# Nanobody designs against an Amycolatopsis methanolica alpha/beta superfamily hydrolase

Target, the hydrolase sequence used here: MRLTLDGTPIDYQERGDGPPLLLLPGGAGHADIFDGLAAHLADHYRVAAMSSRLVSARQNGDQHPRVYAEDALGLIDALFDEPPAVFGFSAGAITTLDLLARHPERVRLAVVHEPPVAWTKRRG

Starting nanobody, numbered sequentially rather than by an antibody scheme: QVQLQESGGGLVQAGGSLRLSCAASGNIPSDEIMGWYRQAPGKEREFVAAIVTEGVTAYADSVKGRFTISRDNAKNTVYLQMNSLKPEDTAVYYCASLYDGYWGQGTQVTVSS

Predicted structure:
């Protein structure tokens, strides 16, 4: 599935019914990394797994985490009538922390797992 | 460019407390995510805590309720208050800027039984 957020395409997958849950990916940026987890959680939640704009829009190089957090916010607004729970893994944990710091009222609760110091591998 | 320098490590008895500081030599944006990581001998470096702004923090499960991360943007300094220390907390503790990817050189924490 795809939404356009401020001219940027964002891919996502959605499963199940119930309380809303958003999954934010790690460094590869593909929502399908969550296929197994989303299938398990879909028994109890309406699960959305976001692909990053690096994948959906074919952008090169990392963006500031705020950019990824604004994408997540736009997806939340498009898909859900209430603030979701947000789970962020690796790079998605960084995005989740940024989202929570700037828009705490848009997130019911946040779970972050293994935030990396991730952005420096391309710098010397 | 930013240089990070940890301080406040040392030897402490189990049950004791230490406060680590991480001073930055350059400007750190107020919305940068700052964090603490640790590495025990023979183990991989592991996440301890992160902070973005006042009230937005994350902790590893092994330190929740015992450790508190805080930040003073006016001083370009991040703190880690470590209470109820255990021998398994023995490690080199590193400060990091998670977006920009700077690392400190580390400070040794040794918790004796």
């Amino acid at each position: 599935m795809r939404l356009t957020l401020d001219g940027t395409p964002i891919d996502y997958q959605e499963r199940g019914d119930g309380p809303p849950l958003l999954l934010l990916p790690g460094g590869a940026g593909h929502a399908d990394i969550f296929d197994g987890l989303a299938a398990h959680l879909a028994d109890h939640y309406r699960v959305a797994a976001m692909s990053s704009r690096l994948v959906s829009a074919r952008q090169n190089g990392d963006q500031h985490p705020r950019v990824y957090a604004e994408d997540a916010l736009g997806l939340i607004d498009a898909l859900f009538d209430e603030p979701p729970a947000v789970f962020g893994f690796s790079a998605g944990a960084i995005t989740t922390l940024d989202l929570l710091a700037r828009h705490p009222e848009r997130v019911r609760l946040a779970v972050v797992h293994e935030p990396p110091v991730a952005w420096t591998k391309r710098r010397g | 460019q930013v240089q990070l320098q940890e301080s406040g490590g040392g030897l402490v008895q189990a049950g004791g407390s230490l406060r680590l500081s991480c001073a930055a030599s350059g400007n750190i944006p107020s919305d940068e995510i700052m964090g603490w990581y640790r590495q025990a001998p023979g183990k991989e470096r592991e996440f301890v805590a992160a902070i973005v702004t006042e009230g937005v923090t994350a902790y590893a499960d092994s330190v929740k309720g015992r450790f508190t991360i805080s930040r003073d943007n006016a001083k370009n300094t991040v703190y880690l208050q470590m209470n109820s220390l255990k021998p398994e907390d023995t490690a080199v503790y590193y400060c990091a800027s998670l977006y920009d990817g700077y690392w400190g050189q580390g400070t040794q924490v040794t918790v004796s039984s």

Every structure and binding effect described here is predicted by computation, not measured.

## 1. Design D31S

D31S is strongly disfavored by the calculation. In the starting design, Asp31 of the nanobody's CDR1 forms a salt bridge with target Arg66. Serine is shorter and neutral, and the model finds no reliable binding pose for it, which suggests that the charge pair helps to anchor the loop.

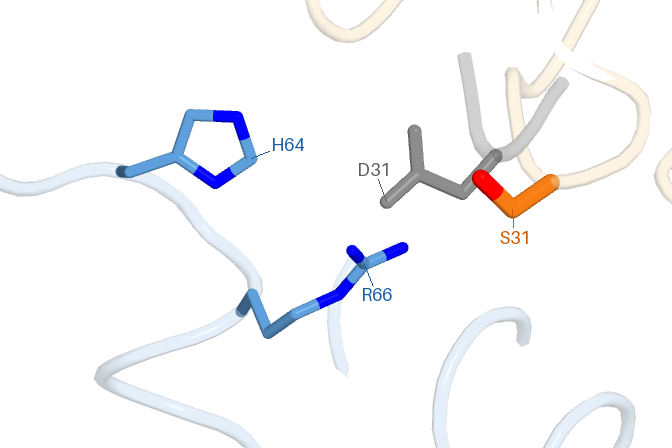
D31S beside target His64 and Arg66, with the old side chain in gray, the new one in orange and target residues in blue. Each close-up shows one of several predicted models, with close polar atoms joined by dashes; the description keeps to bonds found in a majority of the models.

## 2. Design D31Q

By the model, D31Q is less likely to bind than the starting design. Glutamine can form hydrogen bonds but offers no negative charge to target Arg66. Its pose is uncertain, so contacts cannot explain why it suffers less than serine.

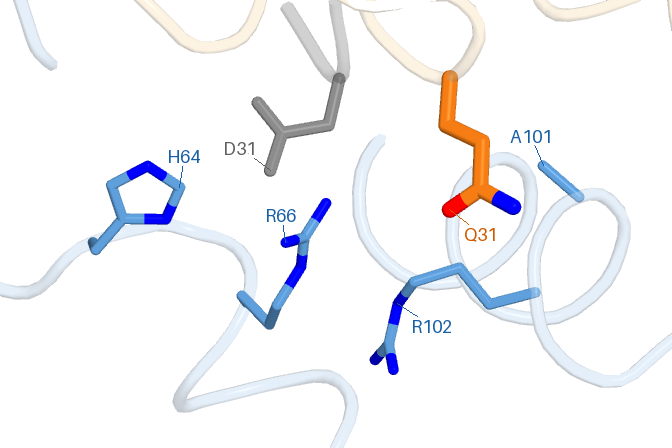
D31Q with target His64, Arg66, Ala101 and Arg102.

## 3. Design D31N

The calculation heavily disfavors D31N. Asparagine nearly matches aspartate in size and shape, yet the complex can no longer be placed with confidence. This comparison points to charge as the property needed opposite target Arg66, and Asp31 stays.

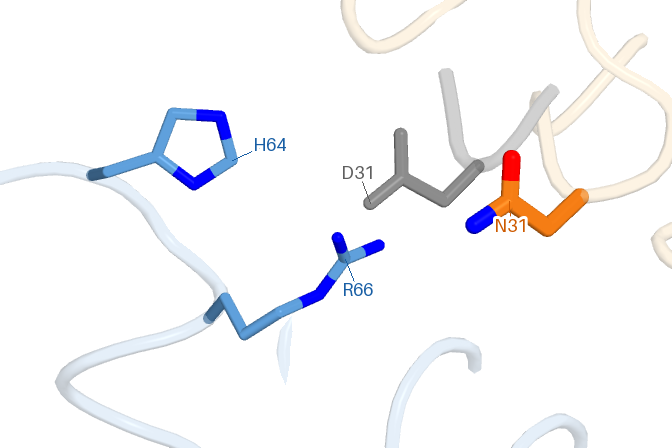
D31N near target His64 and Arg66.

## 4. Design L98R

L98R makes binding much less likely, by the model. Leu98, in the nanobody's CDR3, rests against target Val117. Arginine yields no dependable pose, plausibly because its long, charged side chain suits this nonpolar surface poorly. The starting sequence remains the working design.

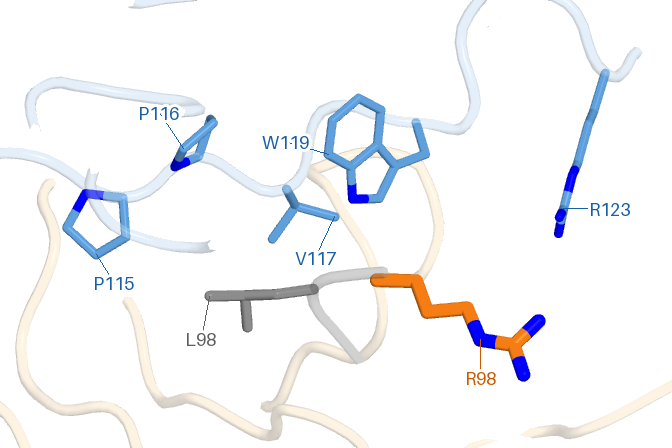
L98R laid onto the earlier design's pose, with target Pro115, Pro116, Val117, Trp119 and Arg123.

## 5. Design V56A

V56A is favored by the calculation. Val56 in CDR2 lies against Leu100 and Ala101 of a target helix, and the smaller alanine keeps both contacts. Elsewhere, nanobody Phe47 gains packing with target Val112, nanobody Ala96 with target Val117, and nanobody Leu98 with target Ile94. Trimming the side chain may let the two proteins settle closer together. This becomes the working design.

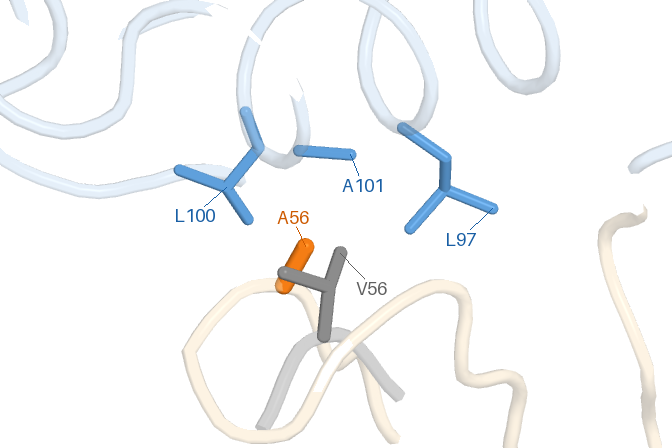
V56A against target Leu97, Leu100 and Ala101.

## 6. Design T57F

Adding T57F gives a design that is more likely to bind, by the model. Thr57 in CDR2 only grazes target Leu97 and Leu100, and phenylalanine does the same, while nanobody Leu98 loses its packing against target Pro115. These contacts do not account for the gain. The working design is now V56A+T57F.

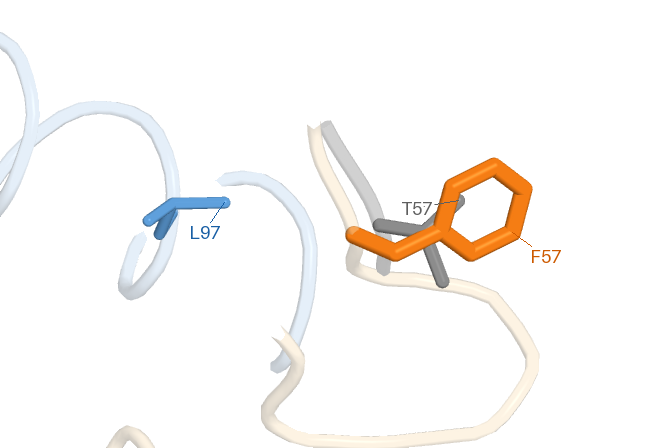
T57F near target Leu97.

## 7. Design A96I

The calculation strongly disfavors A96I. Ala96, at the base of CDR3, makes only light contact with target Val117 in the working design. Isoleucine might seem a good partner for valine, but no trustworthy pose emerges. The space may be too tight for a branched side chain, and alanine is retained.

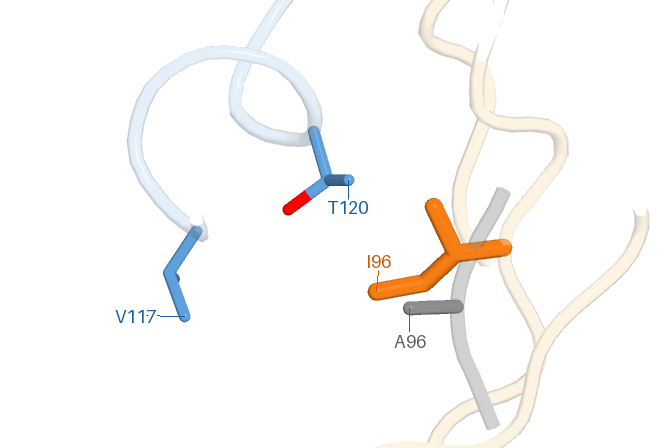
A96I with target Val117 and Thr120.

## 8. Design Y99V

With Y99V, the model rates binding as more likely. Tyr99 in CDR3 packs against target His64, Pro65 and Ile94 and hydrogen-bonds to target Asp98. Valine keeps only the His64 and Pro65 contacts, and neighboring nanobody Leu98 regains target Pro115 while giving up target Val117.

The hydrogen bond is evidently dispensable in the model, and a compact side chain may allow CDR3 to seat more comfortably. The replacement is carried forward, making V56A+T57F+Y99V the working design.

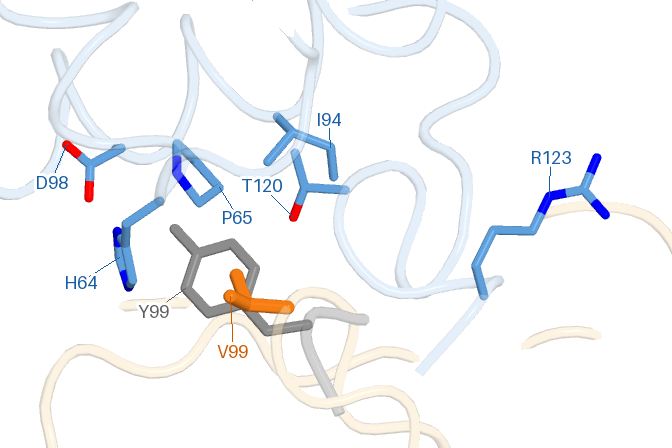
Y99V with target His64, Pro65, Ile94, Asp98, Thr120 and Arg123.

## 9. Design L98F

L98F is far less likely to bind than the working design, by the model. Nanobody Leu98 now packs against target Ile94 and Pro115, and its backbone hydrogen-bonds to that of target Ala118. Phenylalanine preserves all of this and also reaches target Pro116 and Val117. The added contacts leave the loss unexplained, although a rigid ring may fit this site less well than leucine.

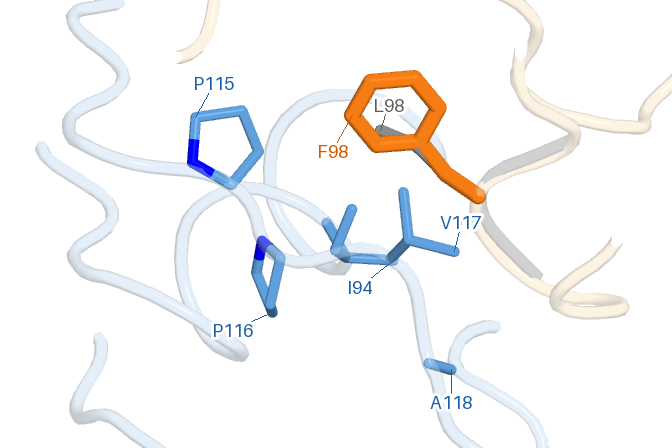
L98F among target Ile94, Pro115, Pro116, Val117 and Ala118.

## 10. Design L98Y

L98Y is disfavored by a wide margin in the calculation. Tyrosine brings a ring and a hydroxyl to the site where leucine meets target Ile94 and Pro115, and the pose becomes unreliable. Arginine, phenylalanine and tyrosine are all larger than leucine, so a size limit is a reasonable inference. Leu98 is kept.

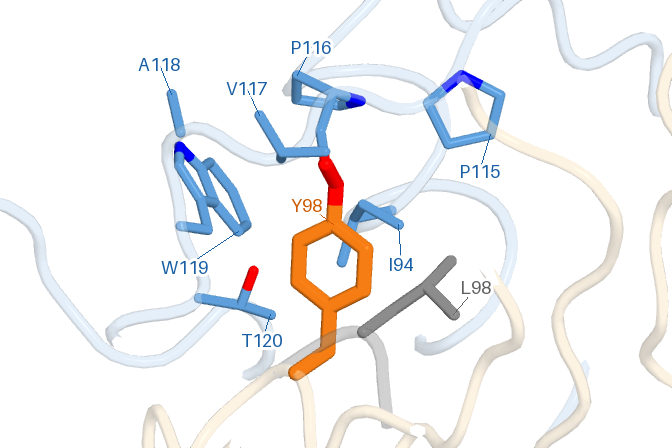
L98Y with target Ile94 and the stretch from Pro115 to Thr120.

## 11. Design A58G

By the model, A58G sharply lowers the likelihood of binding. The methyl group of Ala58 in CDR2 sits against Val112 on a target strand. Glycine removes that group and makes the backbone more flexible, and either effect could explain why no firm pose is found. The working design keeps alanine.

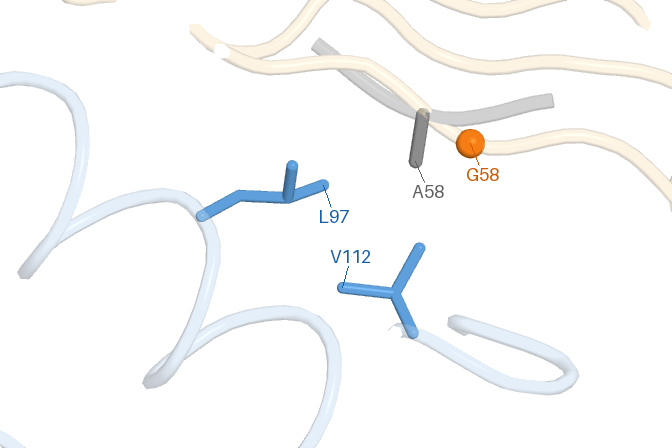
A58G near target Leu97 and Val112.

## 12. Design G101S

G101S is disfavored by the calculation. Gly101 in CDR3 just brushes target Val117 and Ala118. With serine, the backbone at this position hydrogen-bonds to target Arg123, and nanobody Leu98 recovers its contact with target Val117. These gains do not explain the result, but the loop may depend on a backbone shape that glycine adopts most easily.

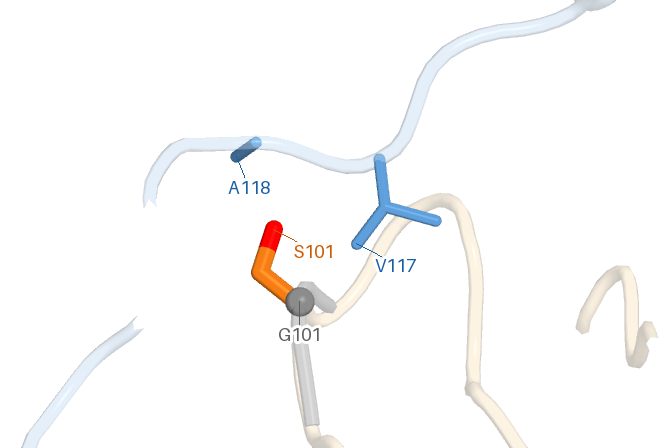
G101S beside target Val117 and Ala118.

## 13. Design G101Y

The model finds G101Y much less likely to bind. Tyrosine introduces a large ring where the nanobody's glycine passes close to target Val117 and Ala118, and the complex has no well-defined pose. Crowding or distortion of CDR3 could be responsible.

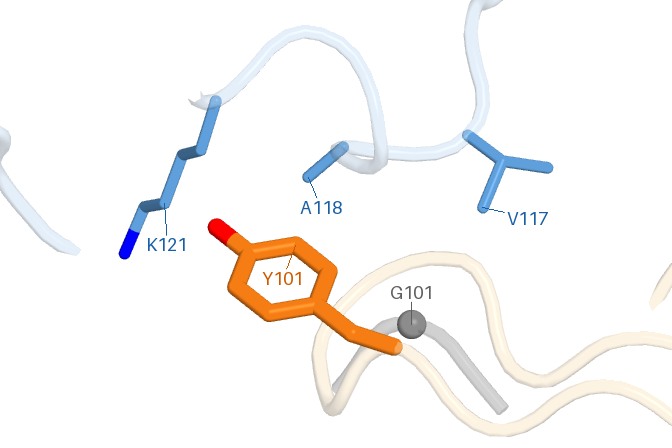
G101Y with target Val117, Ala118 and Lys121.

## 14. Design A56L

A56L is heavily disfavored by the calculation. Leucine is as nonpolar as the alanine that lies against target Leu100 and Ala101, yet it gives no credible pose. With alanine preferred to valine and leucine faring badly, there appears to be little room between CDR2 and this helix. Ala56 stays.

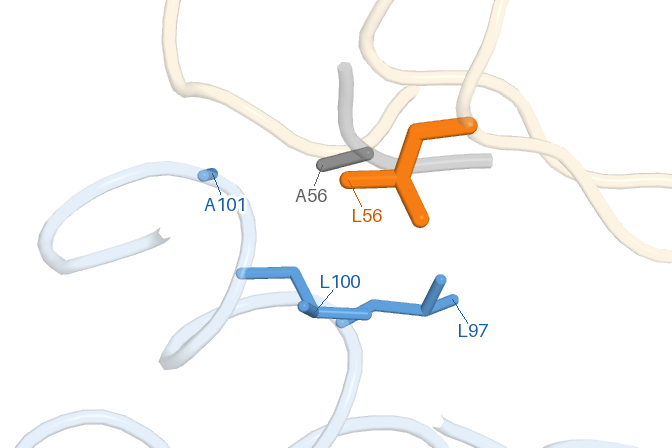
A56L facing target Leu97, Leu100 and Ala101.

## 15. Design G101L

Binding becomes far less likely with G101L, by the model. Leucine could in principle complement target Val117 and Ala118, which glycine only skims, but its placement is left uncertain. Since leucine has no hydroxyl, the losses with serine and tyrosine are unlikely to reflect polarity alone.

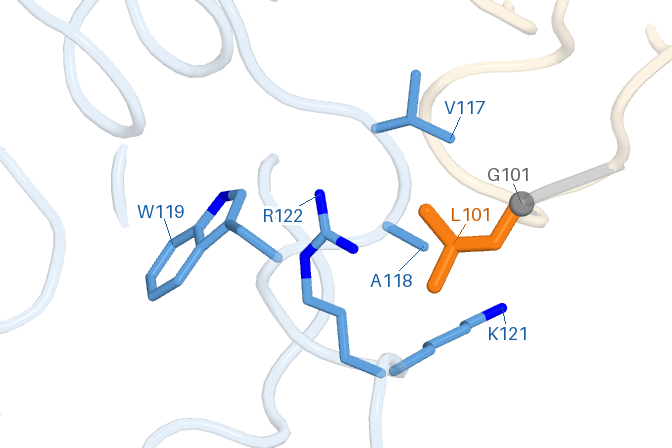
G101L laid onto the earlier design's pose, with target Val117, Ala118, Trp119, Lys121 and Arg122.

## 16. Design G101M

The calculation also disfavors G101M by a large margin. Even flexible, unbranched methionine produces no reliable pose in place of the glycine beside target Val117 and Ala118. Serine is penalized and the larger side chains more so, consistent with limited space or a need for glycine's backbone freedom. The working design is unchanged.

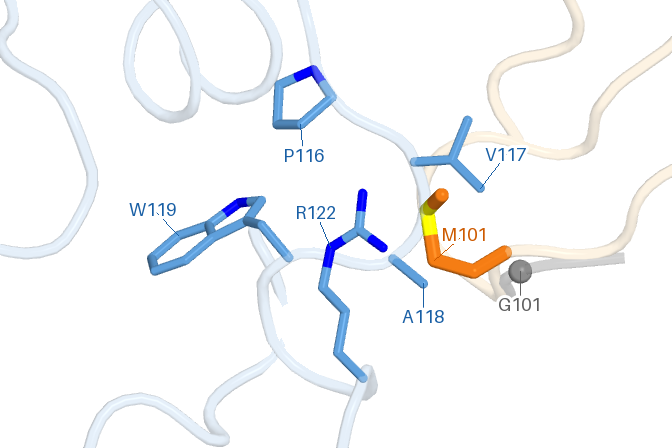
G101M laid onto the earlier design's pose, with target Pro116, Val117, Ala118, Trp119 and Arg122.

## The final design and what this target wants

The best design overall is V56A+T57F+Y99V. By the model it is far more likely to bind than the starting nanobody, although its interface is predicted with only moderate confidence.

Final sequence: QVQLQESGGGLVQAGGSLRLSCAASGNIPSDEIMGWYRQAPGKEREFVAAIVTEGAFAYADSVKGRFTISRDNAKNTVYLQMNSLKPEDTAVYYCASLVDGYWGQGTQVTVSS

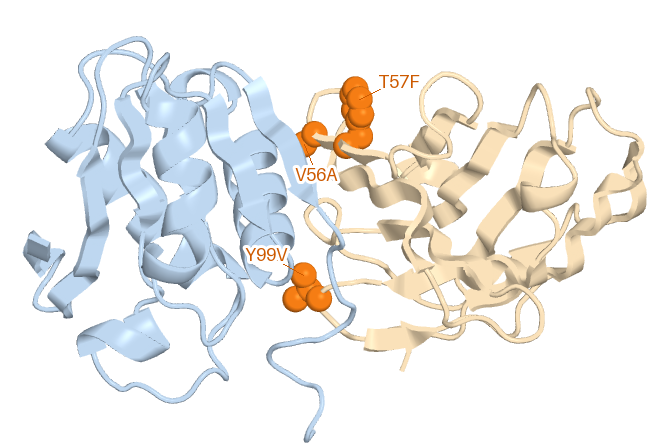
The whole final complex, with the target in pale blue, the nanobody in pale orange and side chains that differ from the start as orange spheres.

The predictions favor a closely fitted, mostly nonpolar interface, with a negative charge at nanobody position 31 opposite target Arg66. Along the target's helical surface, nanobody Ile33 meets Ile94 and Leu97, and nanobody Val52 meets Leu97 and Ala101. In the framework, Phe47 lies against target Pro115, Tyr37 and Trp103 lie against target Val117, and Tyr37 hydrogen-bonds to the Pro115 backbone. These supporting residues are never varied, so their tolerance for replacement is unknown.

In CDR2, the predictions favor alanine at position 56, against target Leu100 and Ala101, and at position 58, against target Val112. Phenylalanine is preferred to threonine at 57, for no clear structural reason. In CDR3, they favor leucine at 98, which packs on target Ile94 and Pro115 and pairs its backbone with target Ala118, and compact valine at 99, against target His64 and Pro65. Ala96 and Gly101 appear best left small.

The calculation argues against neutralizing nanobody position 31, removing the methyl group at 58, or adding bulk at 56, 96, 98 or 101. On this target, predicted binding appears to depend more on a snug fit than on additional contacts.